User: The target is a YdhG-like domain-containing protein from Gammaproteobacteria, possibly a single domain of it.

Target sequence: MQPAVQEKFNSYPEHIRIILMEVRALMLAIIHDNHLGDVEETLKWEEPSYFVKGGSTVRLDWKPKYPEQYFVFFNCKTKLVDTFKELYSDTLEFRGNRAIVLHVNDPFPQSALRHCLELSLKYKAIRHLPLLGV

Starting minibinder: MERREKAKELIAYLRENRDSAPADVLYYMASAYLKNGGDEETKEFIRRRIASFPLLDEAIEILRRRFPHLSREEILRILFEE

A model of the two together, with the target as the first chain:
């Protein structure tokens, strides 16, 4: 983990750090299991950011203004979040066209979140497909 | 007492394997649980996170390589009083 990213994770409240580390581990597992190559883990706009060649960047954050929520951000210029809304409007909460909003005290929505992360990490190969090939 | 000492032993091994993301998460959760021994609200939060952690079995398998005599259930009982 790059020092700047490690410092950012250390800056979160302990319970938030646990949750965001779970999301990080899930992304790394997706990348490994699907053979997506090397991950670029950096800090962008003070947010841990994850990119693989052939994908679209995923970012994580928690904001003190919304202490009981955490966020997974996707590039708003893609059709990622619009596709997620078609698939998961009854399962996931969204903010605008760039974020999945998750709640600290809710169970981890592993099936839906895993699928959304996978679509982002594979984006360039699937962006030409209707509903990203789903 | 014995549970806490065994938990420290498991946590020490997870610490050596933090290059594995599943082991790293389990290390942090188990360390936080042990550190917050008198804080039932924090301990219950951590138990809920473990119940939904999608890579839990991968992390447990890393522990079972070193401690093959411990079952999944025994590991969770030692670390989180499950």
């Amino acid at each position: 983990m790059q020092p700047a990213v490690q410092e950012k994770f250390n800056s979160y409240p302990e319970h938030i750090r646990i949750i965001l580390m779970e999301v990080r581990a899930l992304m790394l597992a997706i990348i490994h299991d699907n053979h997506l190559g090397d991950v670029e883990e950096t800090l962008k706009w003070e947010e841990p950011s994850y990119f693989v060649k052939g994908g679209s960047t995923v970012r994580l954050d928690w904001k003190p203004k919304y202490p009981e929520q955490y966020f997974v951000f996707f590039n708003c210029k893609t059709k990622l979040v619009d596709t997620f809304k078609e698939l998961y409007s009854d399962t996931l909460e969204f903010r605008g066209n760039r974020a999945i909003v998750l709640h600290v005290n809710d169970p981890f929505p592993q099936s839906a979140l895993r699928h959304c992360l996978e679509l982002s990490l594979k984006y360039k190969a699937i962006r030409h497909l209707p509903l990203l090939g789903v | 007492m014995e549970r806490r000492e065994k938990a420290k032993e498991l946590i020490a091994y997870l610490r050596e394997n933090r290059d594995s993301a599943p082991a790293d998460v389990l290390y942090y959760m188990a360390s936080a649980y042990l550190k917050n021994g008198g804080d039932e609200e924090t301990k219950e939060f951590i138990r809920r996170r473990i119940a939904s952690f999608p890579l839990l079995d991968e992390a447990i398998e890393i522990l079972r390589r070193r401690f093959p005599h411990l079952s999944r259930e025994e590991i969770l009982r030692i670390l989180f009083e499950e």

Advisor: Every structure and binding outcome here is computed rather than measured.

User: In the binder's second helix, K35 forms a salt bridge with target E14. Is K35Y predicted to bind better?

Advisor: No, far worse, and the model cannot place the variant reliably. Tyrosine has no positive charge to offer E14, which probably explains part of the loss. The starting design remains the running best.

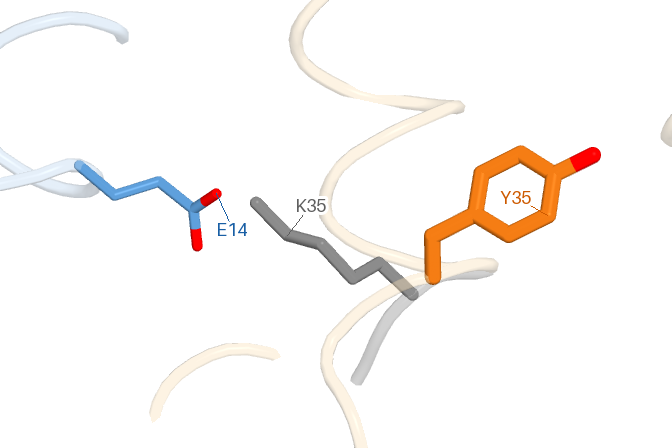
K35Y beside target E14, overlaid on the earlier pose, with the old side chain gray, the new one orange and target residues blue. Each close-up shows one of several predicted models, with close polar atoms joined by dashes; the text counts only contacts that most of the models share.

User: R49, in the binder's third helix, lies against target I18 and I19 and pairs with E22. Which way would R49Q move binding?

Advisor: Downward, in the prediction. Glutamine keeps the I18 contact but loses I19 and E22, and new contacts elsewhere do not compensate. Arginine's long stem and charged tip seem to suit this mixed hydrophobic and acidic patch.

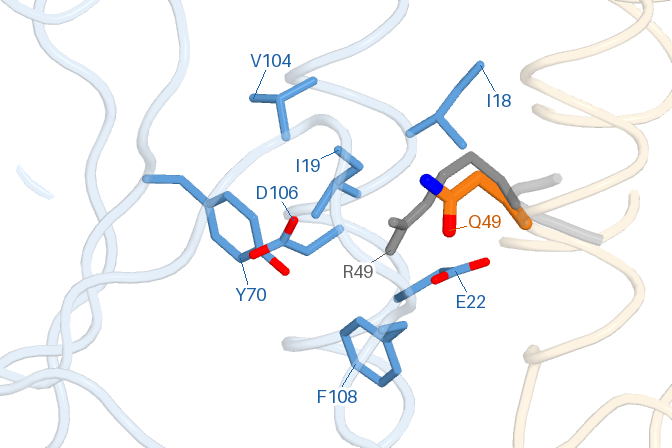
R49Q with target I18, I19, E22 and nearby residues.

User: Binder F45, in the same helix, rests on target H15, I19 and V104. Is predicted binding enhanced by F45E/R49E, which also replaces that arginine?

Advisor: No, greatly diminished, with no dependable binding arrangement. One acid would enter a largely hydrophobic site and the other would face target E22. Either could hurt, and this variant cannot separate them.

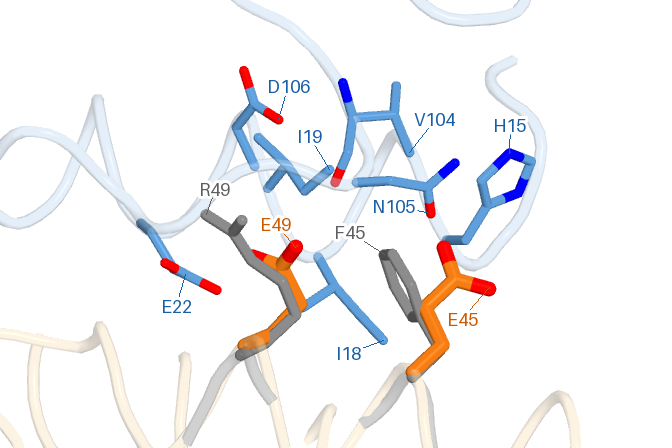
F45E/R49E overlaid on the earlier pose, with target H15, I18, I19, E22 and V104.

User: Two binder loop residues change in R18E/F53N. R18 has no consistent target contact, while F53 leans on target E22. Is this expected to enhance or reduce affinity?

Advisor: It is expected to reduce it sharply, and the complex is too uncertain to read. Losing the aromatic ring is a plausible cause, but the charge reversal at position 18 may contribute.

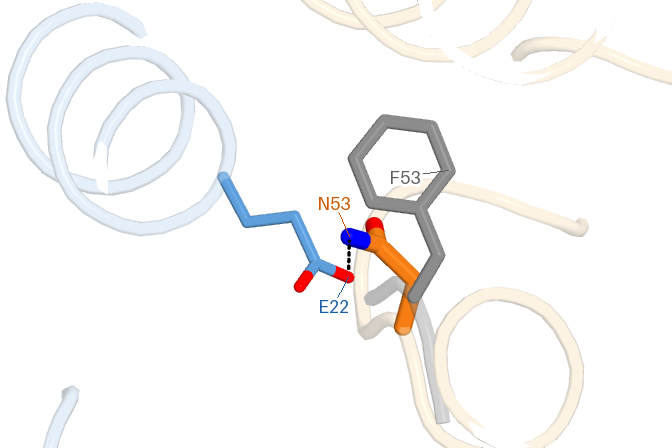
F53N with target E22.

User: A21, in the binder's second helix, sits against target A25. Judge A21S: does predicted binding drop?

Advisor: Yes, it drops. Serine only grazes target A25 and L28, and binder V25 and F53 both lose contact with target E22, though some contacts form elsewhere. A hydroxyl is probably a poor match for this nonpolar spot.

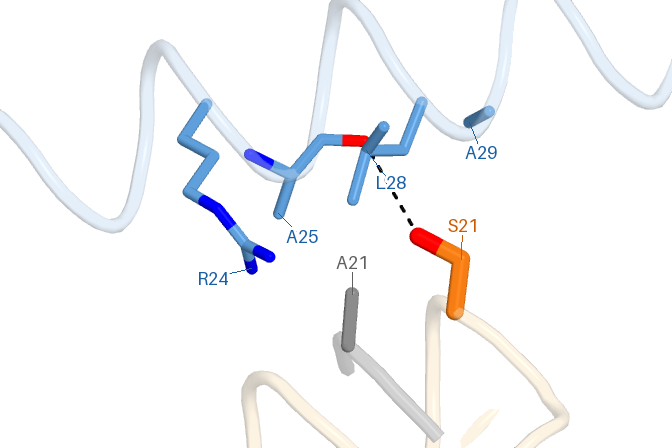
A21S with target R24, A25, L28 and A29.

User: Further along that helix, binder Y28 lies over target R17 and M21. Does Y28E make the modelled association less stable?

Advisor: No, it is predicted to become much more stable. Glutamate forms a salt bridge with R17 while still touching M21, and binder D24 now meets M21 too. An opposite charge apparently serves the arginine better than a ring does. Y28E becomes the running best.

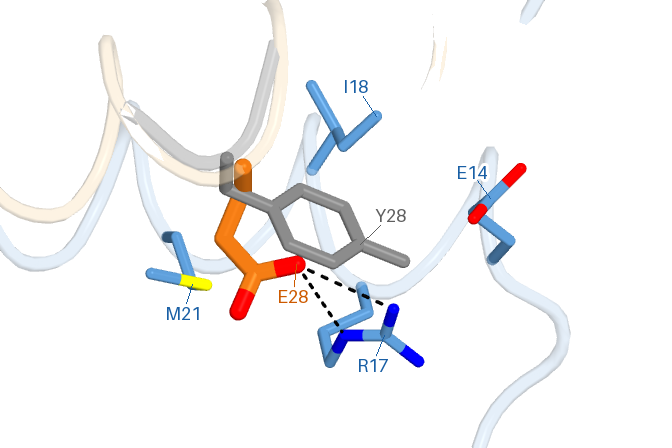
Y28E with target E14, R17, I18 and M21.

User: E58, in the binder's fourth helix, makes no lasting contact with the target. Does adding E58R improve predicted binding?

Advisor: Yes, it does. Arginine reaches target D33 and forms a salt bridge, likely extending the interface where glutamate offered only a like charge. The running best is now Y28E/E58R.

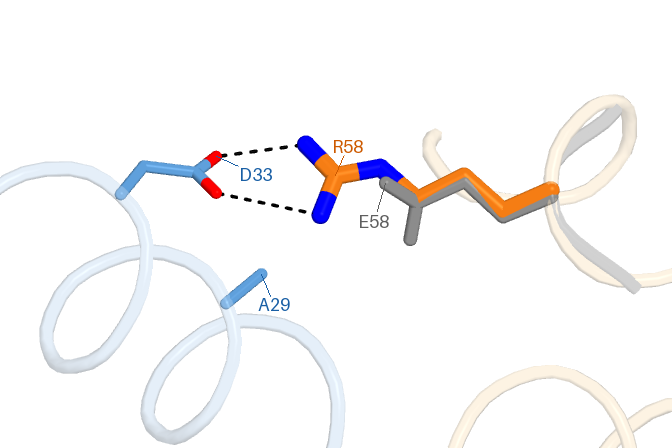
E58R with target A29 and D33.

User: Binder P54, in a loop, nestles against target F108 and Q110. In what direction, if any, would P54D move binding?

Advisor: Predicted binding stays about where it is. Aspartate keeps Q110, gives up F108 and gains a salt bridge with target R114. The gain and loss may roughly cancel, and the running best retains proline.

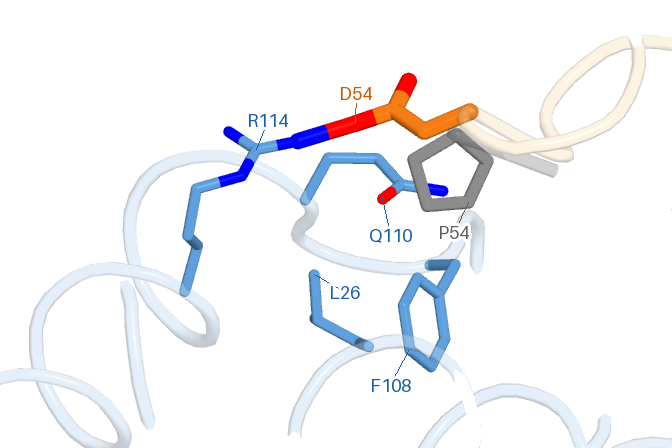
P54D with target L26, F108, Q110 and R114.

User: V25, in the binder's second helix, contacts target M21 and E22. Does V25I enhance binding?

Advisor: No, predicted binding is greatly diminished. Isoleucine keeps both contacts and adds target A25, but the surroundings rearrange: among other shifts, binder R49 leaves target I19 and binder P54 leaves target F108. The extra carbon may wedge apart an already snug fit.

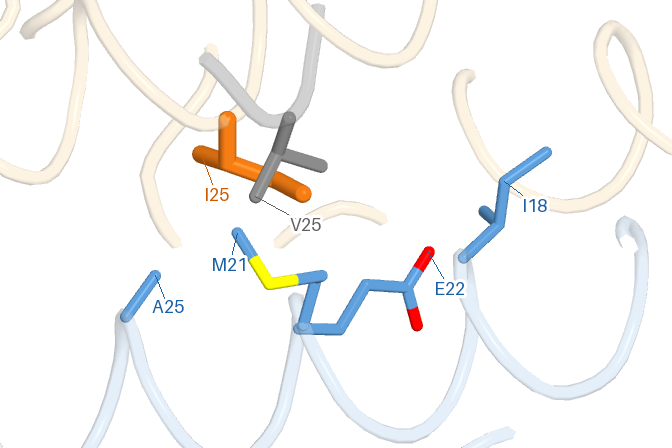
V25I with target I18, M21, E22 and A25.

User: In the running best's third helix, F45 touches target H15 and I19, and R48 just brushes target N105. Is F45Y/R48T expected to raise or lower affinity?

Advisor: It is expected to lower it greatly. Tyrosine hydrogen-bonds to the backbone of target V104 but loses H15 and I19, while threonine finds no regular partner. The hydroxyl may draw the ring out of its seat, although R48T could share the blame.

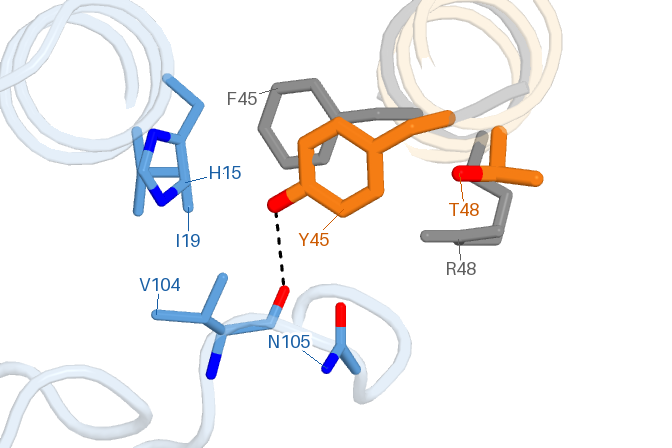
F45Y/R48T with target H15, I19, V104 and N105.

User: Back at binder A21, which faces target A25, does predicted binding drop with A21R?

Advisor: Yes, steeply, and no trustworthy placement emerges. Arginine is probably too large for the space. Together with the serine result, this suggests the position needs something both small and nonpolar.

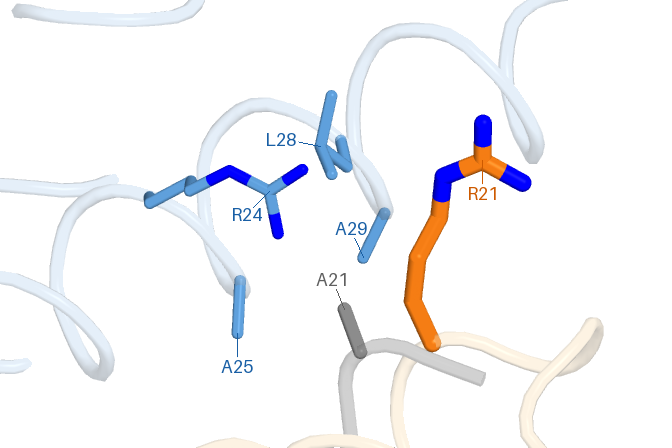
A21R with target R24, A25, L28 and A29.

User: Binder E28 pairs with target R17 and touches M21, while the binder's loop residue L55 covers target A25 and A29. Does E28D/L55A destabilize the association?

Advisor: Yes, it is predicted to be far less stable, with no well-defined complex. Both side chains shorten, so aspartate may struggle to reach R17 and alanine may leave a gap. Their separate effects are unknown.

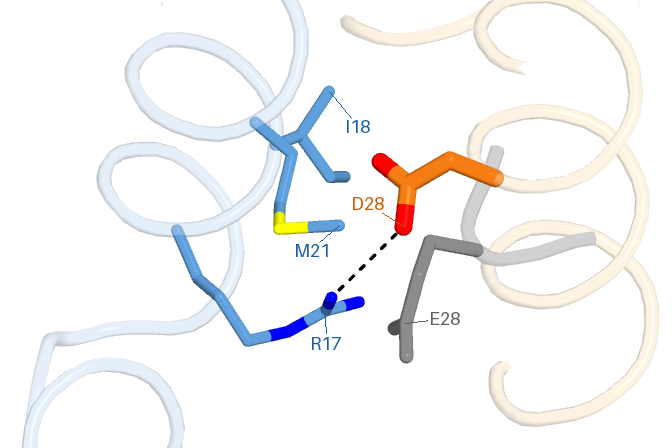
E28D with target R17, I18 and M21.

User: S52, at the end of the binder's third helix, makes a backbone hydrogen bond to target Q110. Does S52T bind better?

Advisor: No, about the same in the prediction. Threonine makes only glancing contact with target P107, F108 and Q110, and the hydrogen bond no longer appears. That bond may matter little, and the running best keeps serine.

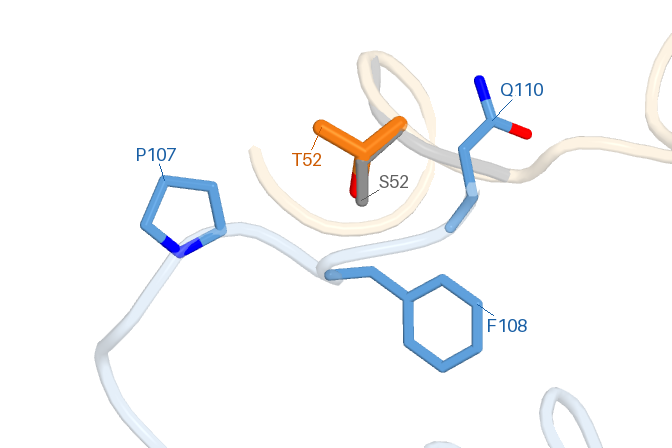
S52T with target P107, F108 and Q110.

User: Binder R58 has its salt bridge with target D33. Which way would R58Y take binding?

Advisor: The prediction moves downward. Tyrosine, like the original glutamate, makes no sustained target contact. That supports the idea that this position contributes through a positive charge able to reach D33.

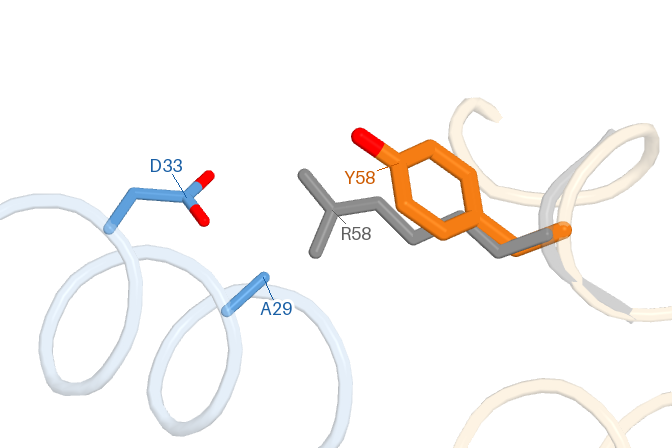
R58Y with target A29 and D33.

User: Is binding enhanced by F45L, replacing the binder ring that sits on target H15 and I19?

Advisor: No, it is predicted to be diminished. Leucine loses both contacts and merely skims target N105, although binder E28 picks up target I18. Being hydrophobic seems insufficient here, and phenylalanine's size and flat shape probably matter.

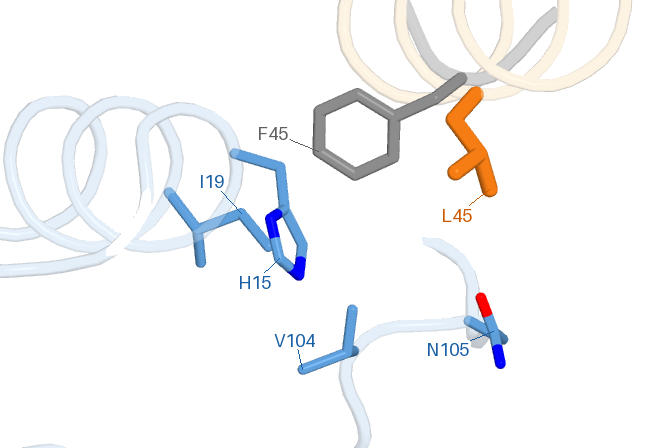
F45L with target H15, I19, V104 and N105.

User: Binder R49 currently touches target I19 and pairs with E22. Is R49E alone expected to be affinity-enhancing or affinity-reducing?

Advisor: It is expected to be strongly reducing, and the model settles on no reliable arrangement. Neutral glutamine was a smaller setback, which fits glutamate both removing the attraction to E22 and adding repulsion.

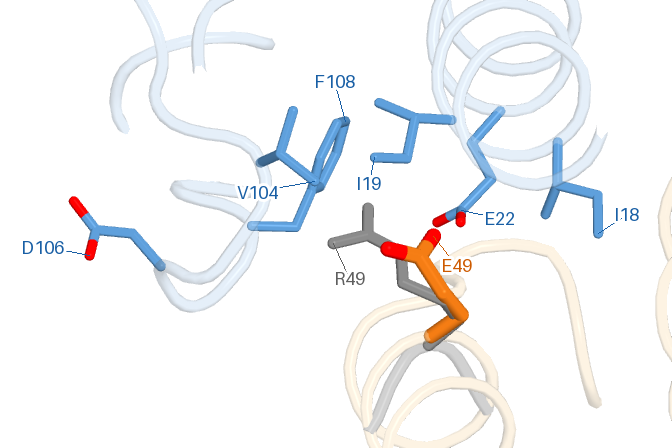
R49E overlaid on the earlier pose, with target I18, I19, E22 and nearby residues.

User: In the binder's second helix, D24 touches target M21, and A30 has no stable target contact. Judge D24A/A30G: does binding drop?

Advisor: No, predicted binding climbs. Alanine only lightly meets M21, glycine gains no target contact, and binder E28 loses its M21 contact. These contacts do not explain the improvement. Removing a charge beside methionine might help, but neither mutation is tested alone. Both join the running best.

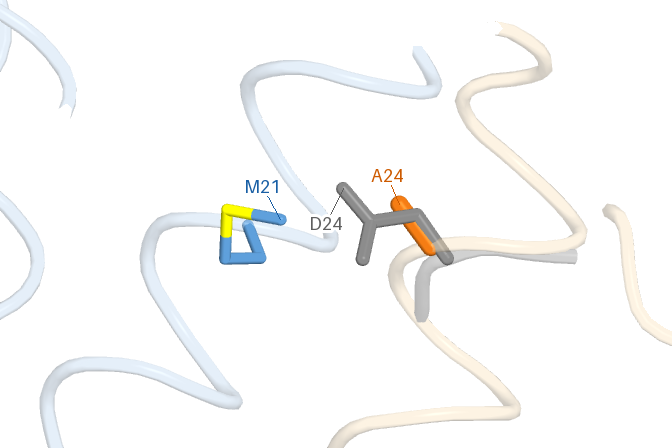
D24A with target M21.

User: Binder L55 still lies across target A25 and A29. Does L55D make the association less stable?

Advisor: Yes, far less stable in the prediction. Aspartate hardly reaches either alanine, and the neighboring binder residues F53 and P54 lose target E22 and F108, respectively. A short, charged side chain on this nonpolar surface probably unseats the loop.

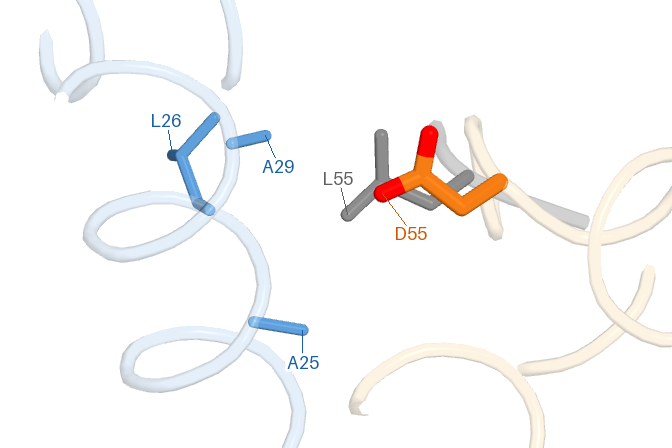
L55D with target A25, L26 and A29.

User: Which design is best overall, and what does this target want from a binder?

Advisor: The best is D24A/Y28E/A30G/E58R, which has a confidently modelled interface and is predicted to bind far better than the start.

Final sequence: MERREKAKELIAYLRENRDSAPAAVLYEMGSAYLKNGGDEETKEFIRRRIASFPLLDRAIEILRRRFPHLSREEILRILFEE

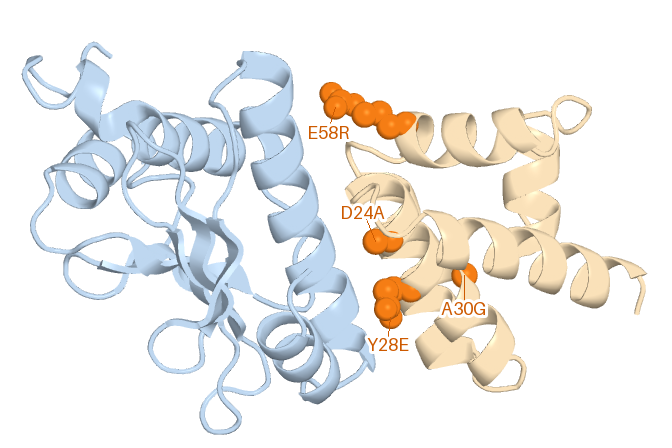
The whole final complex, with the target pale blue, the binder pale orange and side chains that differ from the start as orange spheres.

The predictions favor closely fitted nonpolar side chains along the target helix that runs from E14 to D33. On the binder, that means a small alanine at 21 against target A25 and L28, valine at 25 against M21 and E22, phenylalanine at 45 against H15 and I19, and leucine at 55 against A25 and A29. Binder M29, A32, N36 and F53 also line the interface, but none is tested on its own.

Around that packing, the predictions favor long side chains of complementary charge: binder E28 for target R17, K35 for E14, R49 for E22 and R58 for D33. Binder positions 52 and 54 tolerate the substitutions tried, and D24A/A30G is favored as a pair.

They disfavor extra bulk at binder positions 21 and 25, polar side chains at 21 and 55, replacing the phenylalanine at 45, and removing the positive charge at 35, 49 or 58. An acid facing target E22 is especially unfavorable, and a new contact is no guarantee of better predicted binding when it disturbs the fit around it.